# Tuning an antibody Fv against V-set and immunoglobulin domain-containing protein 10-like 2

Our target was an Ig-like domain of human V-set and immunoglobulin domain-containing protein 10-like 2.

Target sequence: PQLDVAEPRVSVLEGGEAWLECSLRGGTPPAQLLWLGPQQQKVDPGTSGFMLHPEGAQLRLGIYDADPAHHRGTYQCVARNAVGNSSQSVLLE

Starting Fv, numbered sequentially along each chain: VH: QVQLVESGGGLVQPGGSLRLSCAASGLTISDYWMNWVRQAPGKGLEWVSVILKRGLTYYADSVKGRFTISRHNSKNTLYLEMNSLRPEDTAVYYCARLGIDKDTVLDVWGQGTTVTVSS VL: DIQLTQSPSSLSASVGDRVTITCQASQDIQENLNWYQQKPGKAPKLLIYDASNLQTGVPSRFSASGSGTDFTFTISSLQPEDIATYYCQHLFSYPRLRLTFGGGTKVEIK

Predicted starting complex, target first:
Amino acid sequence: PQLDVAEPRVSVLEGGEAWLECSLRGGTPPAQLLWLGPQQQKVDPGTSGFMLHPEGAQLRLGIYDADPAHHRGTYQCVARNAVGNSSQSVLLE
Amino acid sequence: QVQLVESGGGLVQPGGSLRLSCAASGLTISDYWMNWVRQAPGKGLEWVSVILKRGLTYYADSVKGRFTISRHNSKNTLYLEMNSLRPEDTAVYYCARLGIDKDTVLDVWGQGTTVTVSS
Amino acid sequence: DIQLTQSPSSLSASVGDRVTITCQASQDIQENLNWYQQKPGKAPKLLIYDASNLQTGVPSRFSASGSGTDFTFTISSLQPEDIATYYCQHLFSYPRLRLTFGGGTKVEIK
């Protein structure tokens, strides 16, 4: 599967909101998207200020009440299907 | 015991103003996303506004520009300042907390305070 | 705009009956849907979070399921104290944060 991220680096002020965007670029077989957080954990939406917004072939990760101790770092968008995995990284600073 | 208690409701004419208060005990309101939710007589629940831990605010389209959510941390009190009131703002107004473990769940509610906008 | 559509808007059933309420989201919300009970004259009370998880202290006759856009709430054996209006709710986060409730389902005893 082939992925695009909207921005490889995203900045947010403490207490602010940020959105990380990841899209599938076509392809067969179909793939599903997920986000990994700064500790390579699968994002659990509705906790720690994380929200997920799926829309068509893209998956957005929202970060609210930005907290340097918990939210700073490198996130990964992962595409998975029966054949394999692909990933792209976004740095949140 | 966690408790939210609303006050400040009453009768007001269209175009008027009113400020609602929500006093909290057993929780520190600045640790949570705090909300106002309203319910017109005989109608369903309608979300009004939220204030996040660090002060960002969001509003329903129906009240944006007329209502202001705020808080006073040392008084542990949430406020809703309502201006340019309309008859359709008539409702019971609840304050409610988005929960400890899930930011998306309204797990503590006050008893409500009634606002009536009528000539 | 983003909507939650509940069905039915009202129902009447007998004590002991199985009651089913549905909530349909206008877009994929995964499992991020909550259910609340509001008894007459009272504030709402959380029953179920994240589509299927029972809140602590909620009787086991309440259950729910669903994902994506279609969600179901069930009372397996209706009791007199279950007379209430039931609401589904989701927190929509894009393009901006907002909470949305379904229109409610009023449940009465025949």
């Amino acid at each position: 599967p082939q992925l695009d991220v909207a921005e490889p680096r995203v900045s947010v002020l403490e207490g602010g909101e940020a959105w990380l965007e990841c899209s599938l670029r076509g392809g067969t077989p179909p793939a599903q998207l997920l986000w990994l957080g700064p500790q390579q954990q699968k994002v659990d939406p509705g906790t720690s200020g994380f929200m997920l917004h799926p829309e068509g072939a893209q998956l957005r990760l929202g970060i609210y009440d930005a907290d340097p101790a918990h939210h700073r770092g490198t996130y990964q968008c992962v595409a998975r299907n029966a054949v394999g995995n692909s990933s792209q990284s976004v740095l949140l600073e | 015991q966690v408790q939210l208690v609303e006050s400040g409701g009453g009768l007001v004419q269209p175009g008027g103003s009113l400020r609602l208060s929500c006093a909290a005990s057993g929780l520190t309101i600045s640790d949570y996303w705090m909300n106002w939710v309203r319910q017109a007589p005989g109608k369903g629940l309608e979300w009004v506004s939220v204030i996040l831990k660090r002060g960002l605010t969001y509003y329903a389209d129906s009240v944006k520009g007329r209502f202001t959510i705020s808080r006073h941390n040392s008084k542990n009190t949430l406020y809703l300042e309502m201006n340019s009131l309309r008859p359709e703002d008539t409702a019971v107004y609840y304050c409610a907390r988005l929960g400890i473990d899930k930011d998306t769940v309204l797990d503590v509610w006050g008893q409500g305070t009634t606002v009536t906008v009528s000539s | 705009d983003i909507q939650l559509t509940q069905s039915p808007s009202s129902l009447s059933a007998s004590v002991g009956d199985r009651v089913t309420i549905t909530c349909q989201a206008s877009q994929d919300i995964q499992e991020n849907l909550n259910w609340y009970q509001q008894k007459p004259g009272k504030a709402p009370k959380l029953l179920i979070y994240d589509a299927s998880n029972l809140q602590t202290g909620v009787p086991s006759r309440f259950s729910a399921s669903g994902s994506g856009t279609d969600f179901t709430f069930t009372i397996s054996s209706l009791q007199p104290e279950d007379i209430a209006t039931y609401y589904c709710q989701h927190l929509f986060s894009y393009p901006r944060l907002r909470l949305t409730f379904g229109g409610g389902t009023k449940v009465e005893i025949k």

Nothing was measured at the bench; every structure and every effect on binding was a model's prediction.

## Around the target's Asp65

The first candidate carried heavy-chain Arg54 to Leu and Asp103 to Asn, and the effect on predicted binding was detrimental. Arg54, in CDR-H2, had formed a salt bridge with target Glu14, which leucine could not replace. In CDR-H3, Asn103 kept the backbone hydrogen bond with target Gly46 but lost the bonds to the Ser48 and Gly49 backbone. Either loss could have mattered, and the starting design remained the parent.

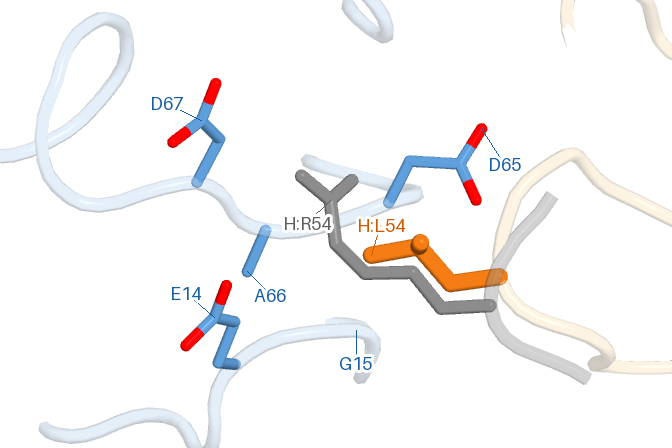
Heavy-chain Arg54 to Leu near target Glu14, Asp65 and Asp67, with the old side chain gray, the new one orange and target residues blue. Here and below, any dashes link polar atoms that lie close in one sampled model; the description keeps to bonds found in a majority of the models.

Changing heavy-chain Trp33 to Phe and light-chain Asp28 to Asn hurt predicted binding. Trp33, in CDR-H1, had rested against target Met51 and Tyr64 and hydrogen-bonded to Asp65. Phenylalanine, smaller and without a donor, made no lasting contact. Asp28 had only grazed target Pro54, so tryptophan seemed the greater loss.

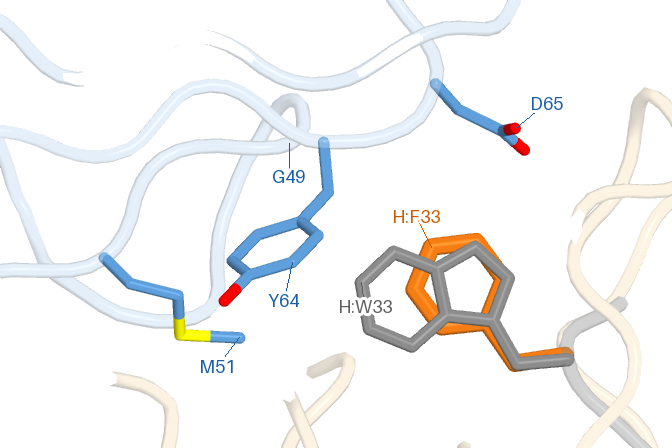
Heavy-chain Trp33 to Phe near target Met51, Tyr64 and Asp65.

With heavy-chain Arg54 to Lys and light-chain Ser93 to Gly, predicted affinity went up. Lysine preserved the salt bridge to target Glu14 but gave up a hydrogen bond to the Asp65 backbone. Gly93, in CDR-L3, shed serine's packing against target Trp19, Met51 and Tyr64 while keeping its backbone bond to Tyr64. The contacts did not explain the gain, but this candidate became the parent.

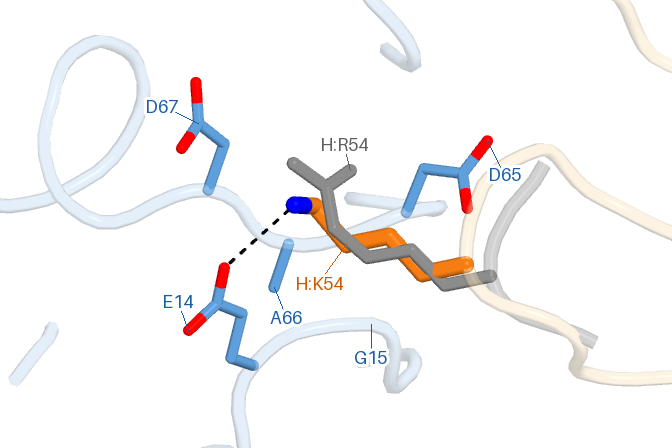
Heavy-chain Arg54 to Lys near target Glu14, Asp65 and Asp67.

Next came heavy-chain Lys54 to Ile, Leu56 to Lys and Thr104 to Ser, with light-chain Arg96 to Leu. The predicted effect was strongly detrimental, and the model could not place the antibody reliably. The mutations removed the charge facing target Glu14 and the leucine lying against Gly16; the other positions had been peripheral.

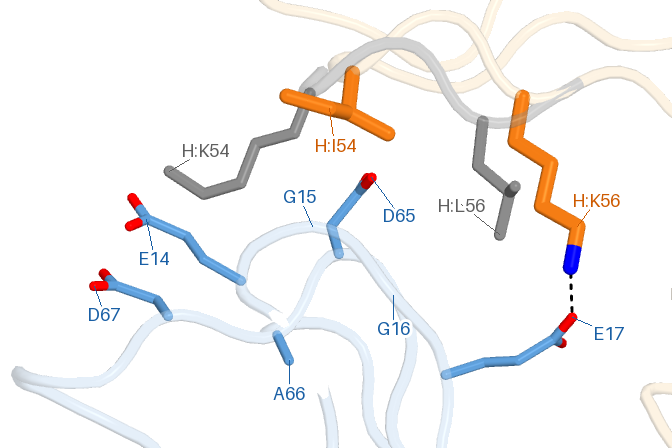
Heavy-chain Lys54 to Ile and Leu56 to Lys near target Glu14, Gly16 and Asp65.

Combining heavy-chain Lys53 to Phe and Lys54 to Arg with light-chain Asn32 to Glu and Gly93 to Ser badly hurt predicted binding, leaving no dependable pose. Two mutations merely restored starting residues. Suspicion therefore fell on Phe53, replacing a lysine against target Asp65, or on the new charge at position 32, previously without a stable contact.

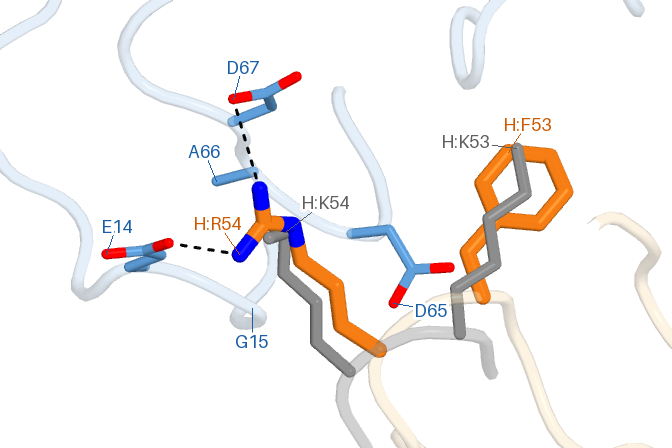
Heavy-chain Lys53 to Phe and Lys54 to Arg near target Glu14, Asp65 and Asp67.

## CDR-H3 and the target's Gly46 loop

With heavy-chain Lys102 to Leu and Asp103 to Ile, plus light-chain Tyr94 to Thr and Arg96 to Glu, predicted affinity fell steeply and the pose became uncertain. Lys102 had paired with target Asp44, Asp103 had bonded to the loop's backbone, and Tyr94 had contacted target Trp19, His53 and Arg60. Hydrocarbon side chains were probably poor partners for that polar loop, though nothing isolated their effect.

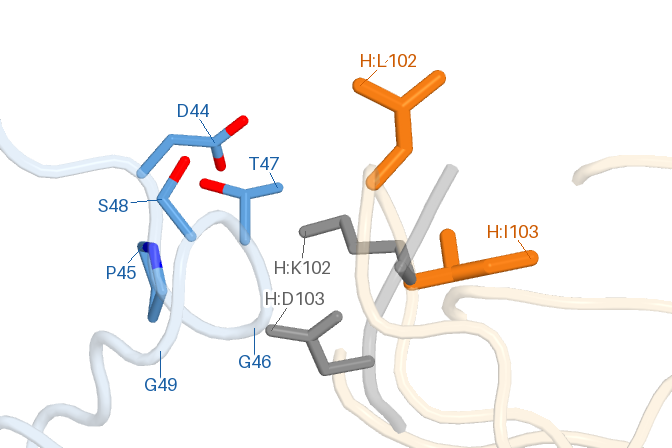
Heavy-chain Lys102 to Leu and Asp103 to Ile, laid onto the parent's pose near target Asp44, Gly46 and Ser48.

For heavy-chain Asp103 to Pro with light-chain Leu97 to Arg, the computed effect on binding was severely detrimental, and no trustworthy complex emerged. Proline lacks both a backbone NH and a polar side chain, plausibly undoing the bonds to the target's Gly46 loop. Arginine meanwhile put a charge where leucine had leaned on target Tyr64.

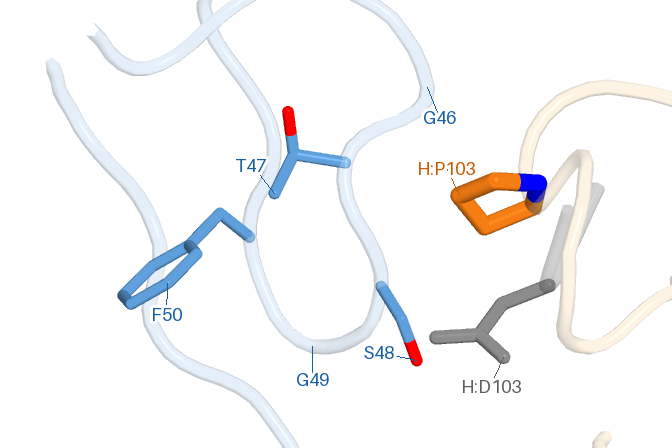
Heavy-chain Asp103 to Pro near target Gly46, Ser48 and Gly49.

Changing heavy-chain Asp101 to Tyr and light-chain Gln27 to Thr was roughly neutral for predicted binding. Tyr101 only brushed target Thr47, as aspartate had, and Thr27 lost a faint touch on His53. Heavy-chain Asp103 also lost its bond to target Ser48. These edge positions apparently tolerated the swaps, and we kept the parent.

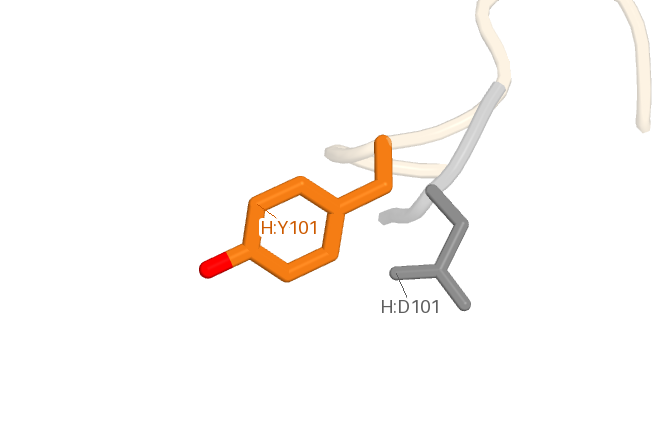
Heavy-chain Asp101 to Tyr, with no target residue near enough to draw.

With heavy-chain Trp33 to Tyr and Lys102 to Arg, alongside light-chain Gly93 to Arg and Leu97 to Asn, predicted affinity dropped sharply. No reliable pose remained to inspect. The parent's Trp33, Gly93 and Leu97 had all contacted target Tyr64, so its surroundings were probably disturbed from several sides. Arg102 at least retained the charge that had paired with target Asp44.

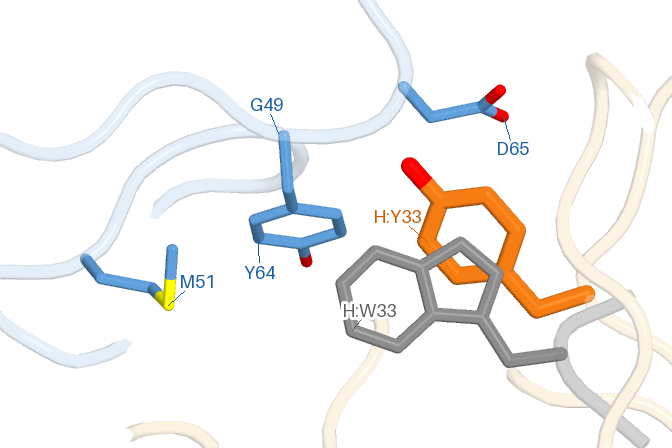
Heavy-chain Trp33 to Tyr near target Met51, Tyr64 and Asp65.

## CDR-L3 and the target's strands

The effect of heavy-chain Asp103 to Ser and light-chain Tyr94 to Leu on predicted binding was strongly detrimental. Ser103 lost aspartate's hydrogen bonds and only skimmed target Gly46 and Thr47. Leu94 still met target Trp19 and His53, but lost tyrosine's packing and hydrogen bond with Arg60. New light-chain contacts with target Pro45, Met51 and Pro54 evidently did not compensate.

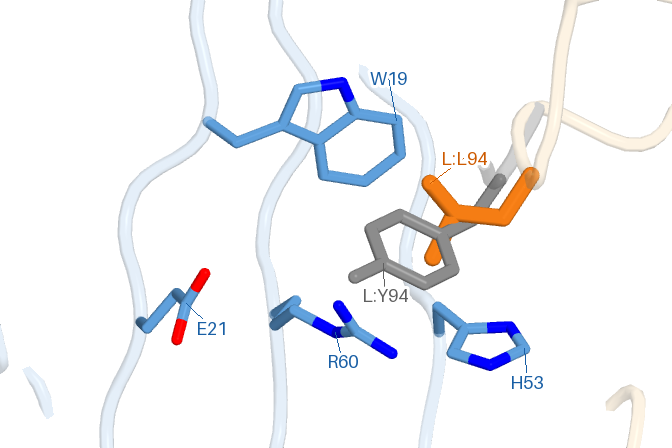
Light-chain Tyr94 to Leu near target Trp19, His53 and Arg60.

Changing light-chain Gly93 to Ser and Tyr94 to Pro greatly hurt predicted binding. Pro94 held on to target His53 alone, and position 93 lost its backbone bond to Tyr64. Serine had made that bond in the starting design, suggesting that the neighboring proline distorted the loop.

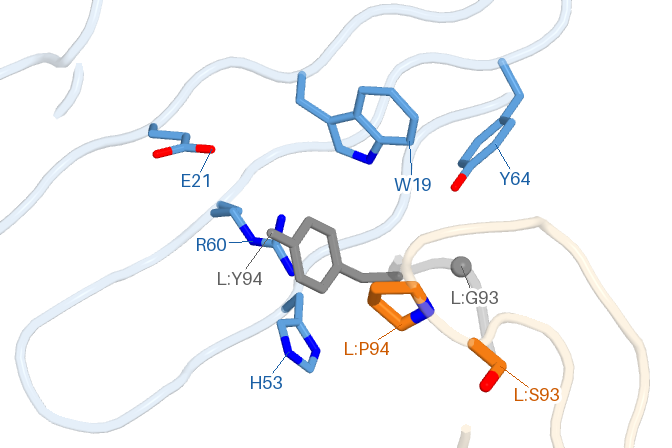
Light-chain Gly93 to Ser and Tyr94 to Pro near target Trp19, His53, Arg60 and Tyr64.

With heavy-chain Leu52 to Val and light-chain Gln30 to Val, Tyr94 to Phe and Leu97 to Phe, predicted affinity was far lower and the placement doubtful. Phe94 lacked the hydroxyl available to target Arg60. Both leucines had rested on target Tyr64, and shrinking one while enlarging the other may have spoiled that fit.

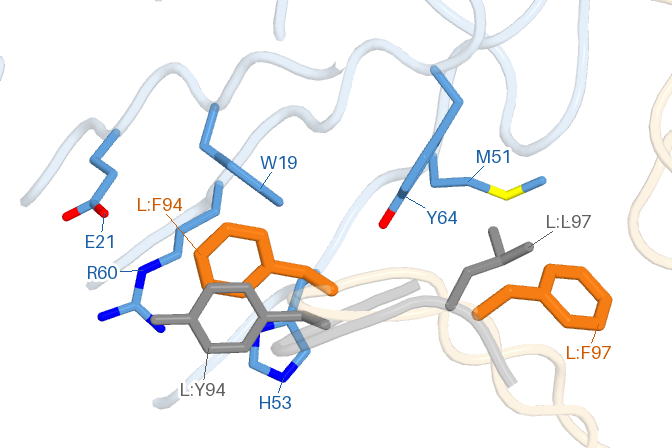
Light-chain Tyr94 to Phe and Leu97 to Phe near target Trp19, Arg60 and Tyr64.

We then tried heavy-chain Asp101 to Asn and Asp103 to Glu with light-chain Tyr94 to Arg and Leu97 to Ala. The predicted effect was heavily detrimental, with no settled pose. Arg94 would have faced target Arg60, like charge against like. Alanine offered target Tyr64 little surface, and glutamate may have overshot the backbone that aspartate had bonded.

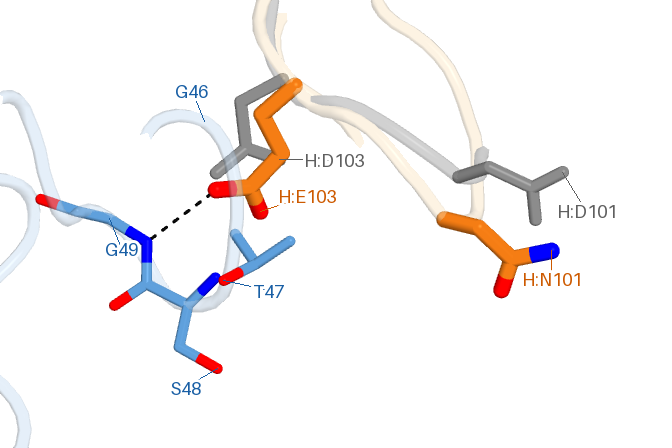
Heavy-chain Asp101 to Asn and Asp103 to Glu near target Gly46, Ser48 and Gly49.

## CDR-H3, CDR-H2 and the light-chain rim

Changing heavy-chain Ile100 to Ser and Asp103 to His, with light-chain Gln30 to Leu and Phe92 to Ser, helped predicted binding. His103 kept the backbone bond with target Gly46, hydrogen-bonded to the Thr47, Gly49 and Phe50 backbone, and extended its packing to Met51. A flat, polar ring plausibly suited this glycine-rich loop.

Light-chain Leu30 settled against target Leu52 and Pro54, a hydrophobic patch that glutamine had only brushed. Neither serine made substantial contact. No single mutation could claim the gain, and all four passed into the new parent.

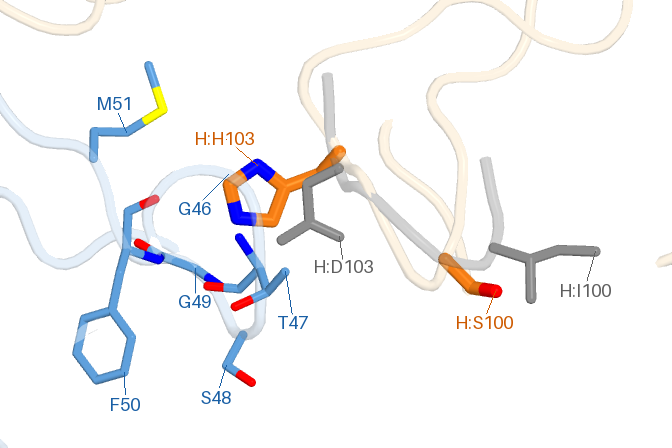
Heavy-chain Asp103 to His and Ile100 to Ser near target Gly46, Thr47, Gly49, Phe50 and Met51.

With heavy-chain Ile29 to Leu, Lys54 to Arg and His103 to Pro, plus light-chain Leu30 to Gln, predicted affinity plunged. Pro103 touched target Gly46 and Thr47 but made no hydrogen bonds, and Gln30 lost target Leu52. Arg54 added a salt bridge to target Asp67, apparently too little to offset those losses. Position 29 stayed out of contact.

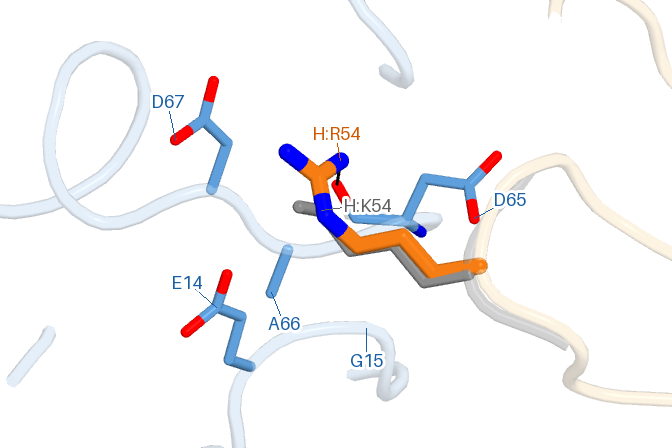
Heavy-chain Lys54 to Arg near target Glu14, Asp65 and Asp67.

For heavy-chain Lys54 to Ser, Gly99 to Ser and Asp101 to Glu, with light-chain Ser92 to Phe, the effect on predicted binding was detrimental. Ser54 traded the salt bridge with target Glu14 for hydrogen bonds to Gly15 and Asp65. The other mutated residues made little or no contact, yet heavy-chain Lys102 and His103 both loosened their hold on the target's loop.

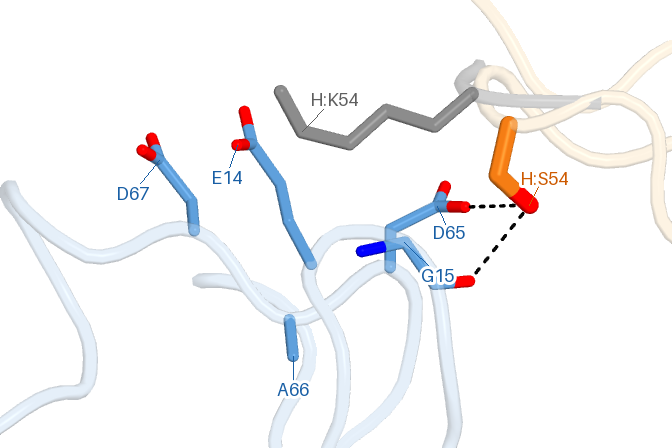
Heavy-chain Lys54 to Ser near target Glu14, Gly15 and Asp65.

On their own, heavy-chain Gly99 to Ser and Asp101 to Glu also hurt predicted binding. Neither gained a real contact, but His103 lost its packing on target Gly46 and Thr47 and its bond to Thr47. The pair probably acted by reshaping CDR-H3, so the previous decline could not simply be blamed on Ser54.

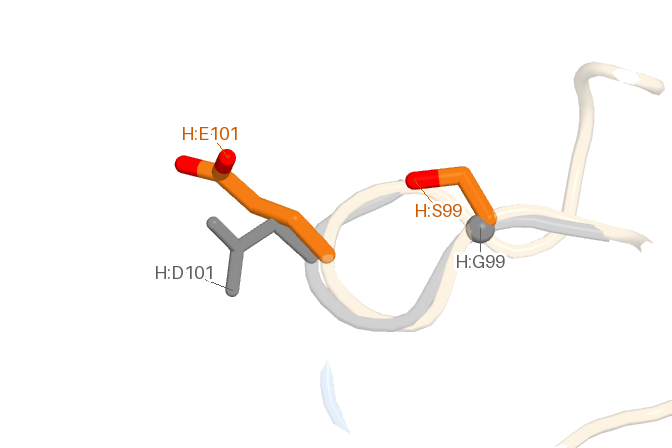
Heavy-chain Gly99 to Ser and Asp101 to Glu, with no target residue within drawing range.

With heavy-chain Lys54 to Leu and light-chain Gly93 to Val, predicted affinity went far down. Leu54 kept its backbone bond to target Asp65 but lost Glu14 and Asp67. Val93 added packing on target Trp19 and Met51, while heavy-chain His103 lost hold of Thr47. The extra hydrophobic contact apparently did not repay those losses.

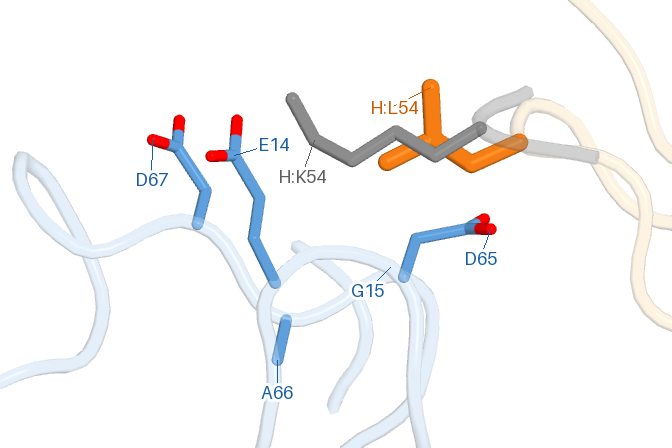
Heavy-chain Lys54 to Leu near target Glu14, Gly15, Asp65 and Asp67.

## The whole interface

The best design carried heavy-chain Arg54 to Lys, Ile100 to Ser and Asp103 to His, with light-chain Gln30 to Leu, Phe92 to Ser and Ser93 to Gly. Its predicted binding was far better than the starting design's, although the modelled interface was only moderately certain.

Final sequence: VH: QVQLVESGGGLVQPGGSLRLSCAASGLTISDYWMNWVRQAPGKGLEWVSVILKKGLTYYADSVKGRFTISRHNSKNTLYLEMNSLRPEDTAVYYCARLGSDKHTVLDVWGQGTTVTVSS VL: DIQLTQSPSSLSASVGDRVTITCQASQDILENLNWYQQKPGKAPKLLIYDASNLQTGVPSRFSASGSGTDFTFTISSLQPEDIATYYCQHLSGYPRLRLTFGGGTKVEIK

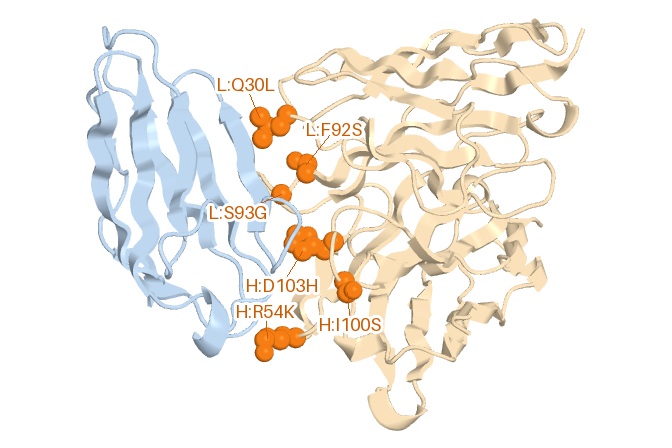
The final complex, with the target pale blue, the binder pale orange and side chains differing from the start as orange spheres.

So what did this target want? Around its Tyr64 and Asp65, the predictions favored aromatic and hydrophobic packing from heavy-chain Trp33, Leu52 and Tyr58 and light-chain Leu97. Hydrogen bonds came from Trp33 and the backbones of heavy-chain Lys53, Lys54 and light-chain Gly93. Near target Glu14, they favored a positive side chain at heavy-chain position 54.

Along the target's Gly46 loop, they favored hydrogen bonds to the backbone, supplied by heavy-chain Lys102 and His103. On the strands, they favored light-chain Tyr94 against target Trp19, His53 and Arg60, and hydrophobic light-chain Leu30 against target Leu52 and Pro54.

The predictions disfavored proline at heavy-chain 103 or light-chain 94, hydrophobic residues at heavy-chain 54, a smaller ring at heavy-chain 33, and bulk at light-chain 93. Because mutations always came in groups, these preferences remained inferences. The paired changes at heavy-chain 99 and 101 suggested one more caution: avoid disturbing residues that support a contact loop, even when they hardly meet the target themselves.